Side-chain changes in a minibinder against a phage tail completion protein

The binder covered one face of a beta sheet and an adjoining loop on the tail completion protein from unclassified Caudoviricetes. Nonpolar side chains from the loop and strands formed a hydrophobic patch, bordered by acidic loop residues and by a stretch of sheet with mixed charges. Every structure and outcome here was predicted, and none came from a measurement.

Target sequence: MVLMYDQEKYVETTKGIVKEFIQQTIPEAKIILGELPNADDNLNIDKPNIYIEYERDLPIDRRYGYRTGRGGHKKRHRITYSFQIITQGDTYGVMDRDRIVQKIVAAVNKDKTSQEFAQRGLYKLEGKFVSSYRVRENLFLARVEINFIIHFES

Starting binder, 89 residues: SDFLLIRLDNLNDFLDEEEEEEDEEGEEDDEETLQEILAASQNVNAQGFQRIYRIYKRLYASGRRISRRIRRALRRYAEALQAQLDAEQ

The two are predicted to dock like this:
């Protein structure tokens, strides 16, 4: 049985599931939901900050007679969330960034994680490490993306 | 500022991924988008970058490959902004 989402009301629920996953995986991080601020401030953070952003909703079905049991074609979409991982510190900042990336990617690759996401209607969970930067002296950034497939009611 | 630099890194990530295959010309030119970029590019500052960043996010969200003209225009802007930020220290 495939769990269905309402196309007009799925982001809050799926973002909550993604936040819960990051909270469990990196309990020491401060989690911020939303875009990076458009601000002219310098950061002064005392623990890792992880920004979780809804990035993309991409339809993936092709018109070759794909069918569902509910009166028509199911609408499958690939949803992408990003994690902006920000760490600070001259001794351990870069090591914290790299450790956090490794923990998230490893957690995404676990069968248990995929099963837990699938039980909530987030199918075929995938993740990738995108990039890392030294933003400035003692400030470090990494970007990780995850995607999954959800099914909308038609 | 730190958030400006972080957002600039994100734009550069997007552009680096798009530059991998420059001979794939399957996307139609989007003249409107190019003109938006050129207009915003008159301001190499935080205000102009806010507009550029919004355009990048829209292009990324679309899942479509962008034209070489658009990629080059965005790259020129990113380089100009980086140079200005380096000079301001």
């Amino acid at each position: 049985m495939v769990l269905m989402y309402d196309q007009e009301k799925y982001v809050e629920t799926t973002k909550g599931i993604v936040k819960e996953f990051i909270q469990q995986t990196i309990p020491e991080a401060k989690i911020i939901l939303g875009e990076l601020p458009n601000a002219d401030d310098n950061l002064n953070i005392d623990k890792p900050n992880i920004y979780i952003e809804y990035e993309r909703d991409l339809p993936i079905d092709r018109r070759y007679g794909y069918r569902t049991g509910r009166g028509g074609h199911k609408k499958r979409h690939r949803i992408t969330y990003s994690f902006q991982i920000i760490t600070q510190g001259d001794t351990y900042g870069v090591m914290d960034r790299d450790r956090i990336v490794q923990k998230i990617v490893a957690a995404v690759n676990k069968d248990k994680t995929s099963q837990e996401f699938a039980q909530r209607g987030l199918y075929k969970l995938e993740g990738k490490f995108v990039s890392s930067y030294r933003v400035r002296e003692n400030l470090f950034l990494a970007r990780v993306e995850i995607n999954f497939i959800i099914h909308f009611e038609s | 500022s730190d958030f400006l630099l972080i957002r600039l890194d994100n734009l550069n990530d997007f552009l680096d991924e798009e530059e991998e295959e420059e001979d794939e010309e399957g996307e139609e030119d989007d003249e409107e988008t190019l003109q938006e970029i050129l207009a915003a590019s008159q301001n190499v500052n935080a205000q102009g970058f806010q507009r550029i960043y919004r355009i990048y996010k829209r292009l990324y969200a679309s899942g479509r490959r962008i034209s070489r003209r658009i990629r080059r225009a965005l790259r020129r802007y990113a380089e100009a902004l980086q140079a200005q930020l380096d000079a301001e220290q």

The binder's first helix laid F3, L5 and I6 on the hydrophobic patch, with D2 beside target R136 and D13 reaching target S131 and Y133. Its third helix brought K57 and Y60 to the charged region around target E55. Substitutions always refer to the binder, and each variant was made from, and compared with, the best design so far, called the working design.

With D2F+D13Y+S62M, predicted binding was much weaker. Binder D2 had formed a salt bridge with target R136 and hydrogen bonds to the backbone of target D41 and L43. Phenylalanine still packed there but lost these polar links. Tyrosine at binder position 13 rested on target V130 and gave up the hydrogen bonds to S131 and Y133, while position 62 only grazed target L58, as before. Aromatic bulk was probably a poor exchange for the aspartates' bonds.

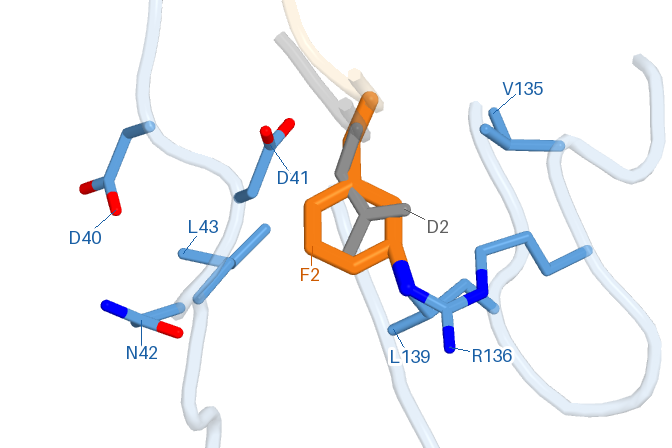
D2F beside target D41, L43 and R136, with the old side chain in gray, the new one in orange and target residues in blue. Throughout, dashed lines are the polar contacts of just the one model drawn; the text goes by what most predictions agree on, which may be fewer bonds.

R7K+D16N+Y60F made the modelled interface deteriorate sharply, leaving no reliable placement for the binder. Binder R7 had lain against target L36 and N38, Y60 had hydrogen-bonded to target E145, and D16 had had no lasting contact. Lysine lacks arginine's flat guanidinium group and phenylalanine lacks tyrosine's hydroxyl, but this variant could not show which loss mattered.

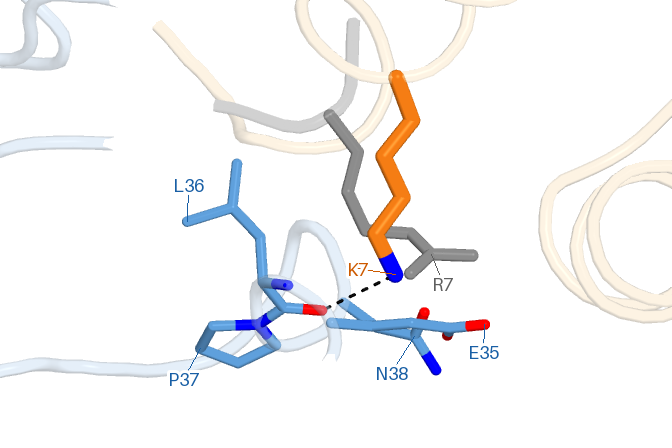
R7K near target E35, L36, P37 and N38.

The variant L5G+N10S+D13Q was predicted to be very harmful, and its bound position was uncertain. Binder L5 had touched target V135, N10 had hydrogen-bonded to target Q84, and D13 to target S131 and Y133. Glycine removes a packing side chain and tends to destabilize helices, and changing the reach of the polar residues may have added to the damage.

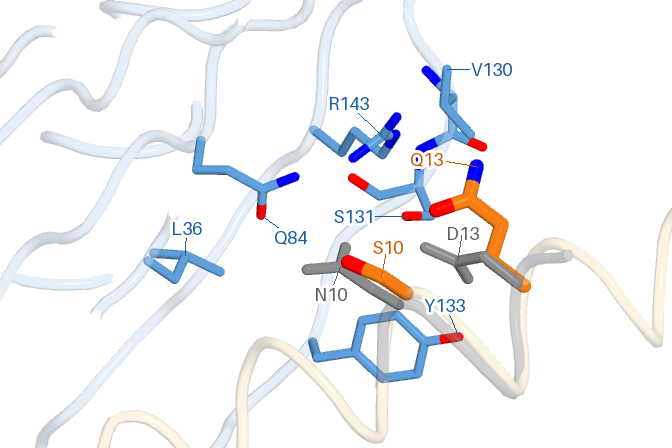
D13Q and N10S near target Q84, S131 and Y133, with the variant laid onto the earlier design's pose.

For L5I+N12Y+Y60Q, predicted binding was far weaker, with no trustworthy complex to inspect. Binder N12 had made no consistent contact. Glutamine removed the ring that had rested on target E55 and R56, and beta-branched isoleucine suits a helix less well than leucine. Either could have contributed.

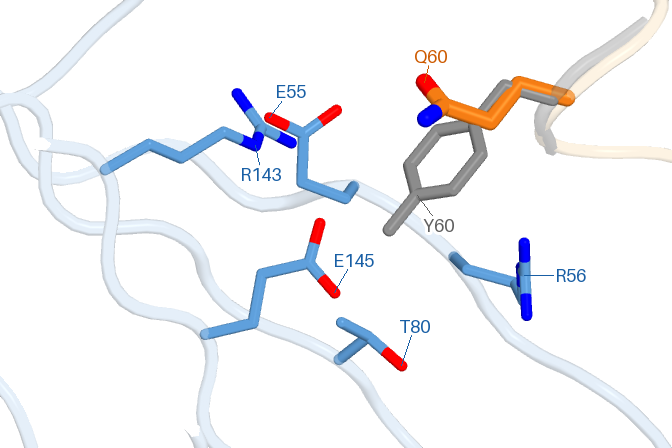
Y60Q near target E55, R56 and E145, with the variant superimposed on the earlier design's pose.

Under L4M+Y60R+S62A, the modelled interface deteriorated greatly. Arginine at binder position 60 still lay against target E55 and R56, but it lost the hydrogen bond to E145 and brought positive charge close to target R56 and R143. Binder positions 4 and 62 lost their marginal contacts. The binder also shifted, and its D2 let go of target D41 and N42. Charge repulsion was a plausible cause.

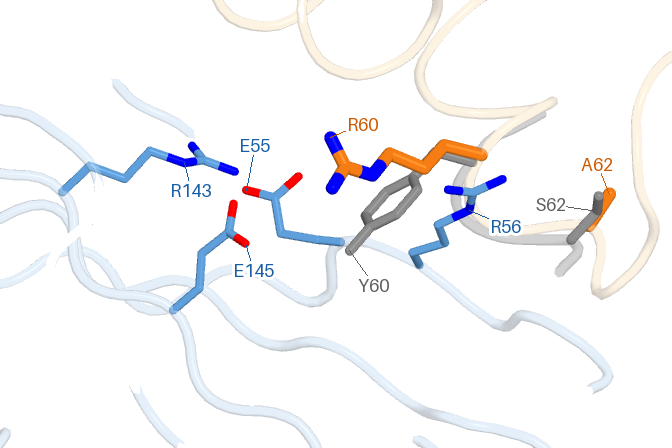
Y60R and S62A with target E55, R56, R143 and E145, with the old binder laid onto the new pose.

With S1R+F3M+D16N, predicted binding was stronger. Binder S1 had hydrogen-bonded to target A39 and D40, whereas arginine used its backbone to bond with target D40, D41 and N42. Methionine kept phenylalanine's packing against target L36, P37, L43 and Y51 and added a backbone hydrogen bond to D41. Binder position 16 still had no regular partner. The tip of the helix may have settled better against the loop, though no single substitution could be credited. All three entered the working design.

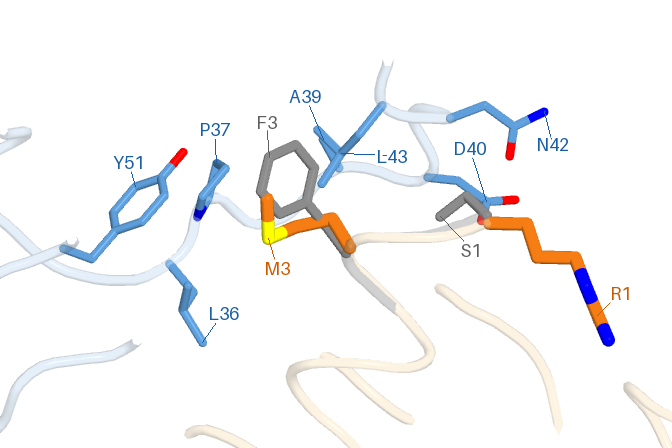
F3M and S1R among target L36, P37, D40, N42, L43 and Y51.

D2Y+N10H+D13W was predicted to be severely harmful, and no dependable binding arrangement emerged. Rings replaced the binder's small polar side chains at D2, paired with target R136, at N10, now bonded to target Q84 and R143, and at D13, bonded to target S131 and Y133. The larger groups probably could not reproduce that geometry.

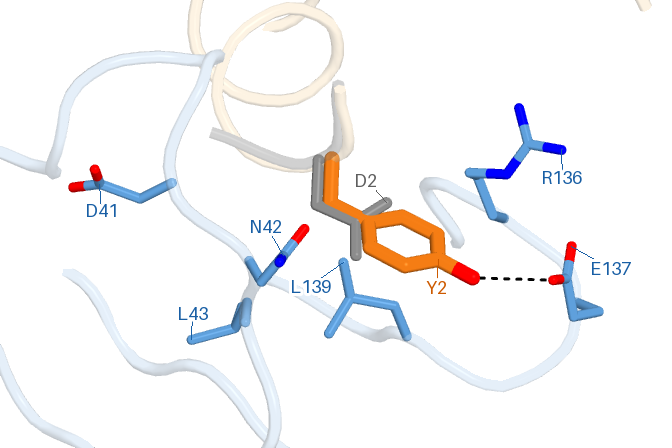
D2Y near target D41, N42, L43, R136 and L139.

The modelled interface deteriorated with I6L+A61R. Leucine kept isoleucine's contacts with target I86, V135 and L141 but no longer reached L36, while binder position 61 remained peripheral. Binder R1 and M3 also lost backbone hydrogen bonds to target N42 and D41, respectively. Isoleucine's shape may have been better for spanning sheet and loop.

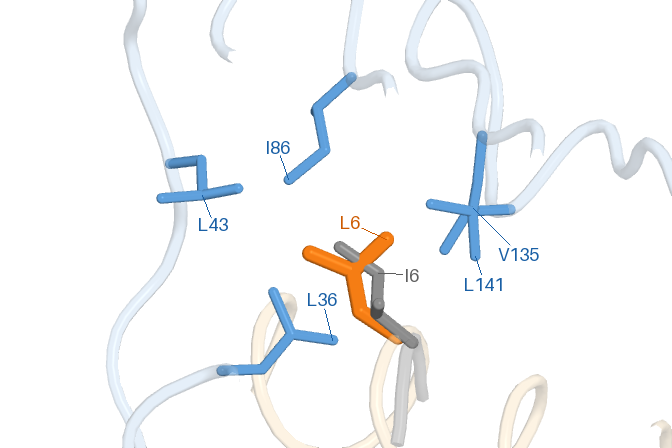
I6L among target L36, L43, I86, V135 and L141.

The modelled interface improved with R1S+D9Y. Binder D9 had touched target Y133 and L141, and tyrosine extended that packing to V135. The restored serine hydrogen-bonded to and packed against target D40 in place of arginine's wider backbone bonding, and binder M3 lost contact with target Y51. An aromatic ring plausibly suited this largely nonpolar spot better than a carboxylate, although the substitutions were not tested separately. Both were kept, so the working design now carried F3M+D9Y+D16N.

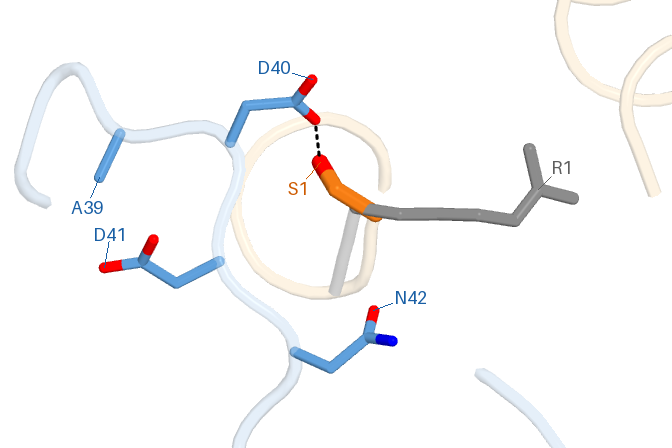
R1S beside target A39, D40, D41 and N42.

R7M+D13N gave weaker predicted binding. Methionine stayed on target L36 but lost arginine's packing and hydrogen bond with N38. Asparagine held on to target V130 and S131 but not Y133. Binder Y9 gained hydrogen bonds to target S131 while leaving V135, and binder I6 left target I86 and V135, suggesting that changes at the polar rim had disturbed the hydrophobic centre.

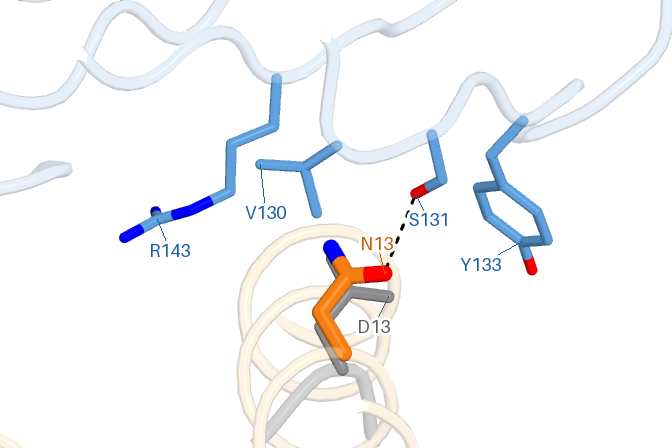
D13N near target V130, S131, Y133 and R143.

The pair D2E+R54T was predicted to be harmful. Glutamate preserved the salt bridge to target R136, but the backbone hydrogen bonds to target D41 and N42 disappeared. Threonine removed the salt bridge that binder R54 made with target E35 in the working design, and binder N10 lost its bond to target R143. Aspartate's shorter reach may have mattered, as may the charge at position 54.

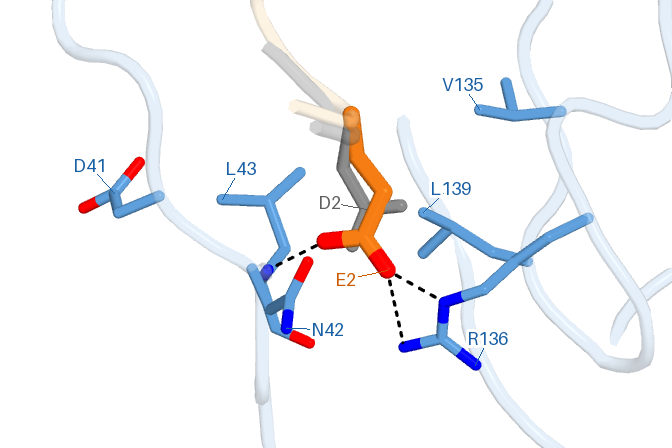
D2E beside target D41, N42, L43 and R136.

After R7Y+D13E, predicted binding was much weaker. Tyrosine left target N38 for new contacts with P37 and A39 and hydrogen bonds to the loop's backbone. Glutamate bonded to target S131 but lost V130 and Y133, and binder I6 came away from target L36 and I86. The new loop contacts apparently did not make up for the losses elsewhere.

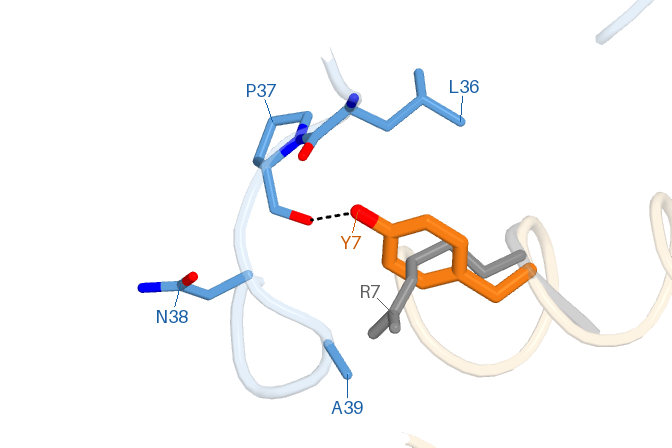
R7Y against target L36, P37, N38 and A39.

S1R+D13E+G63D caused the modelled interface to deteriorate. Arginine made backbone hydrogen bonds to target D40 and D41, and aspartate gained a salt bridge with target R56, which glycine had only brushed. However, glutamate again lost target V130 and Y133, and binder Y9 slipped off target V135. Since S1R had earlier been part of an improvement, D13E was the likelier liability of those two, though G63D could not be cleared.

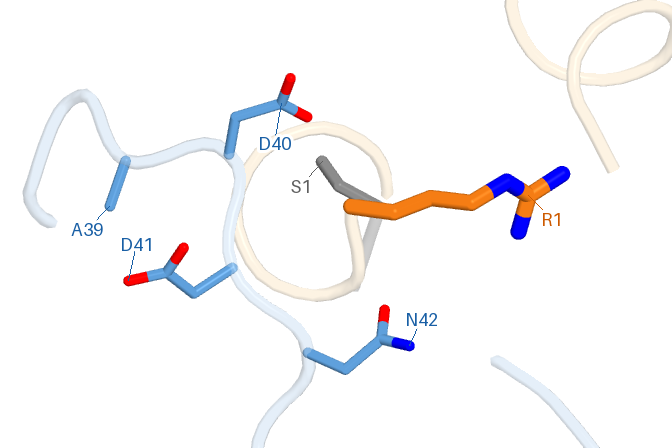
S1R beside target A39, D40, D41 and N42.

The combination L5A+D13E+Y60W was predicted to be harmful. Alanine scarcely reached target V135, where leucine had packed. Tryptophan added contact with target T80 and a backbone hydrogen bond to R56, but gave up the bond to E145. Once more, glutamate kept only target S131 and binder Y9 left target V135, a recurring pattern which suggested that glutamate was too long for position 13.

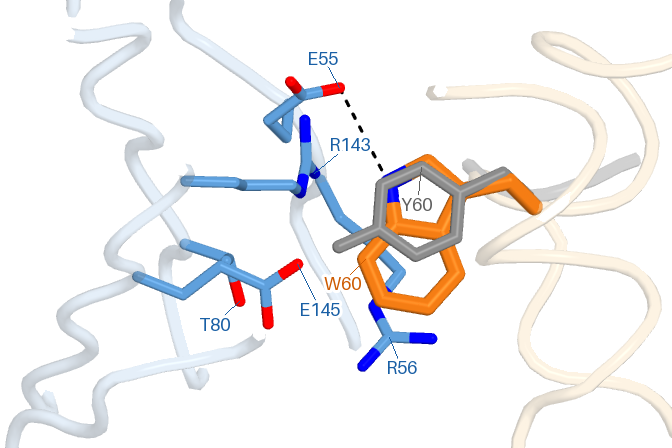
Y60W near target E55, R56, T80 and E145.

Q50H+Y60F was predicted to be harmless, leaving binding about the same. Histidine kept glutamine's packing against target N38 and added a hydrogen bond to it. Phenylalanine stayed on target E55 and R56, losing the bond to E145 and gaining a backbone bond to R56. The tyrosine hydroxyl thus seemed dispensable here, unless histidine compensated, which made Y60F a less likely sole cause of the earlier R7K+D16N+Y60F result. The working design stayed unchanged.

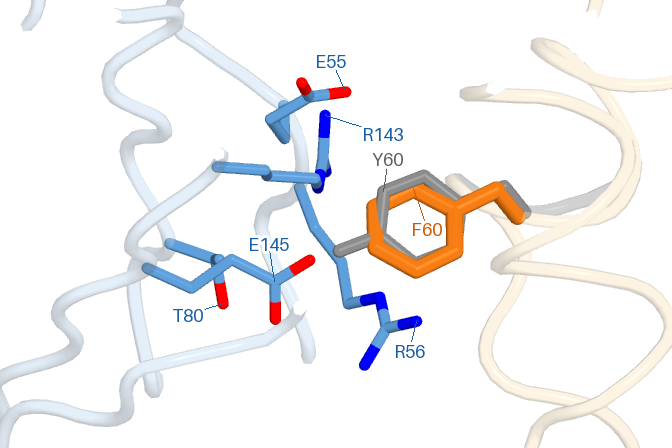
Y60F near target E55, R56, R143 and E145.

With D2Q+R54Q+Y60E, the modelled interface deteriorated severely. The neutral glutamines lost the salt bridges to target R136 and E35. Glutamate at binder position 60 paired with target R56 and R143, but it lost the ring's packing and sat close to the like charges of target E55 and E145. In this mixed region, attraction probably came at the price of repulsion.

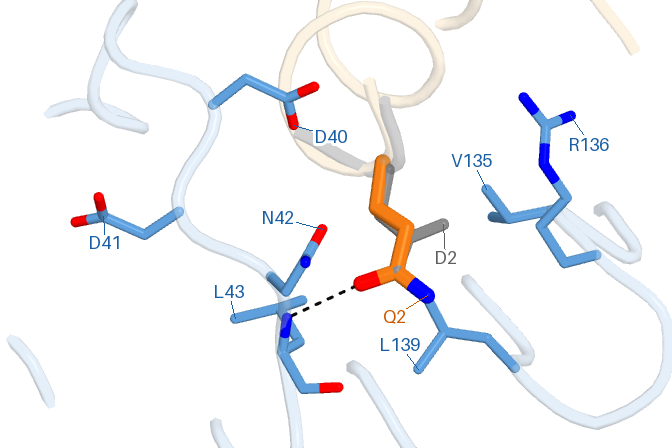
D2Q near target D41, L43, R136 and L139.

For M3F+Y9R+Y60R, predicted binding was far weaker. Phenylalanine regained target Y51 but lost the backbone bond to D41. Arginine at binder position 9 touched only target Y133, abandoning the nonpolar V135 and L141. Arginine at position 60 formed salt bridges with target E53 and E55 yet again lay near R56 and R143, and binder R54 parted from target E35. Lost hydrophobic packing and repulsion may both have contributed.

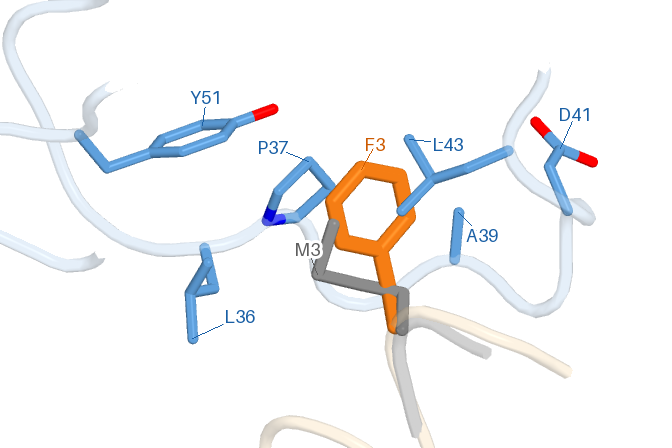
M3F among target L36, P37, D41, L43 and Y51.

The best design overall carried F3M+D9Y+D16N, and its predicted binding was much stronger than that of the starting binder, with a confidently modelled interface.

Final sequence: SDMLLIRLYNLNDFLNEEEEEEDEEGEEDDEETLQEILAASQNVNAQGFQRIYRIYKRLYASGRRISRRIRRALRRYAEALQAQLDAEQ

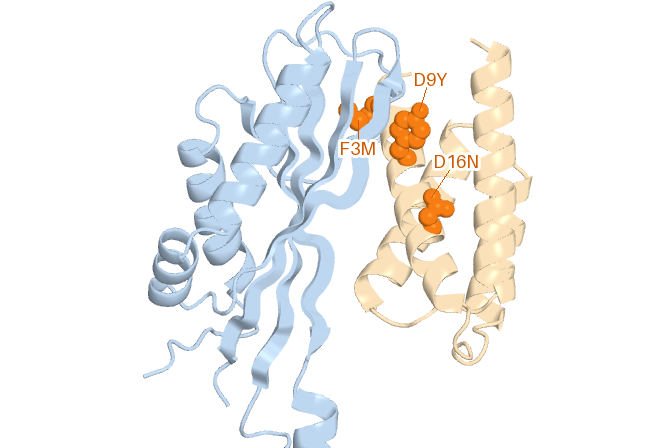
The whole final complex, with the target in pale blue, the binder in pale orange and the side chains that differ from the start as orange spheres.

The predictions favored a binder whose first helix covered the target's hydrophobic patch, with methionine at position 3 against target L36, P37 and L43, leucine at 5 on target V135, isoleucine at 6 between loop and sheet, and tyrosine at 9 over target Y133, V135 and L141. Around these they favored short aspartates, at position 2 for target R136 and the loop backbone and at 13 for target S131 and Y133, supported by binder R7 and N10. On the third helix, the best design set R54 and K57 against target glutamates and a neutral ring at position 60, where tyrosine or phenylalanine appeared to serve.

Because substitutions always came in groups, these preferences remained inferences. The predictions argued against replacing binder D2 or D13, even with glutamate, against shrinking position 5 or replacing R7, and against a charge at position 9 or 60. New hydrogen bonds and salt bridges brought no predicted benefit when packing on the hydrophobic patch was lost along with the hold of binder D13 on target Y133.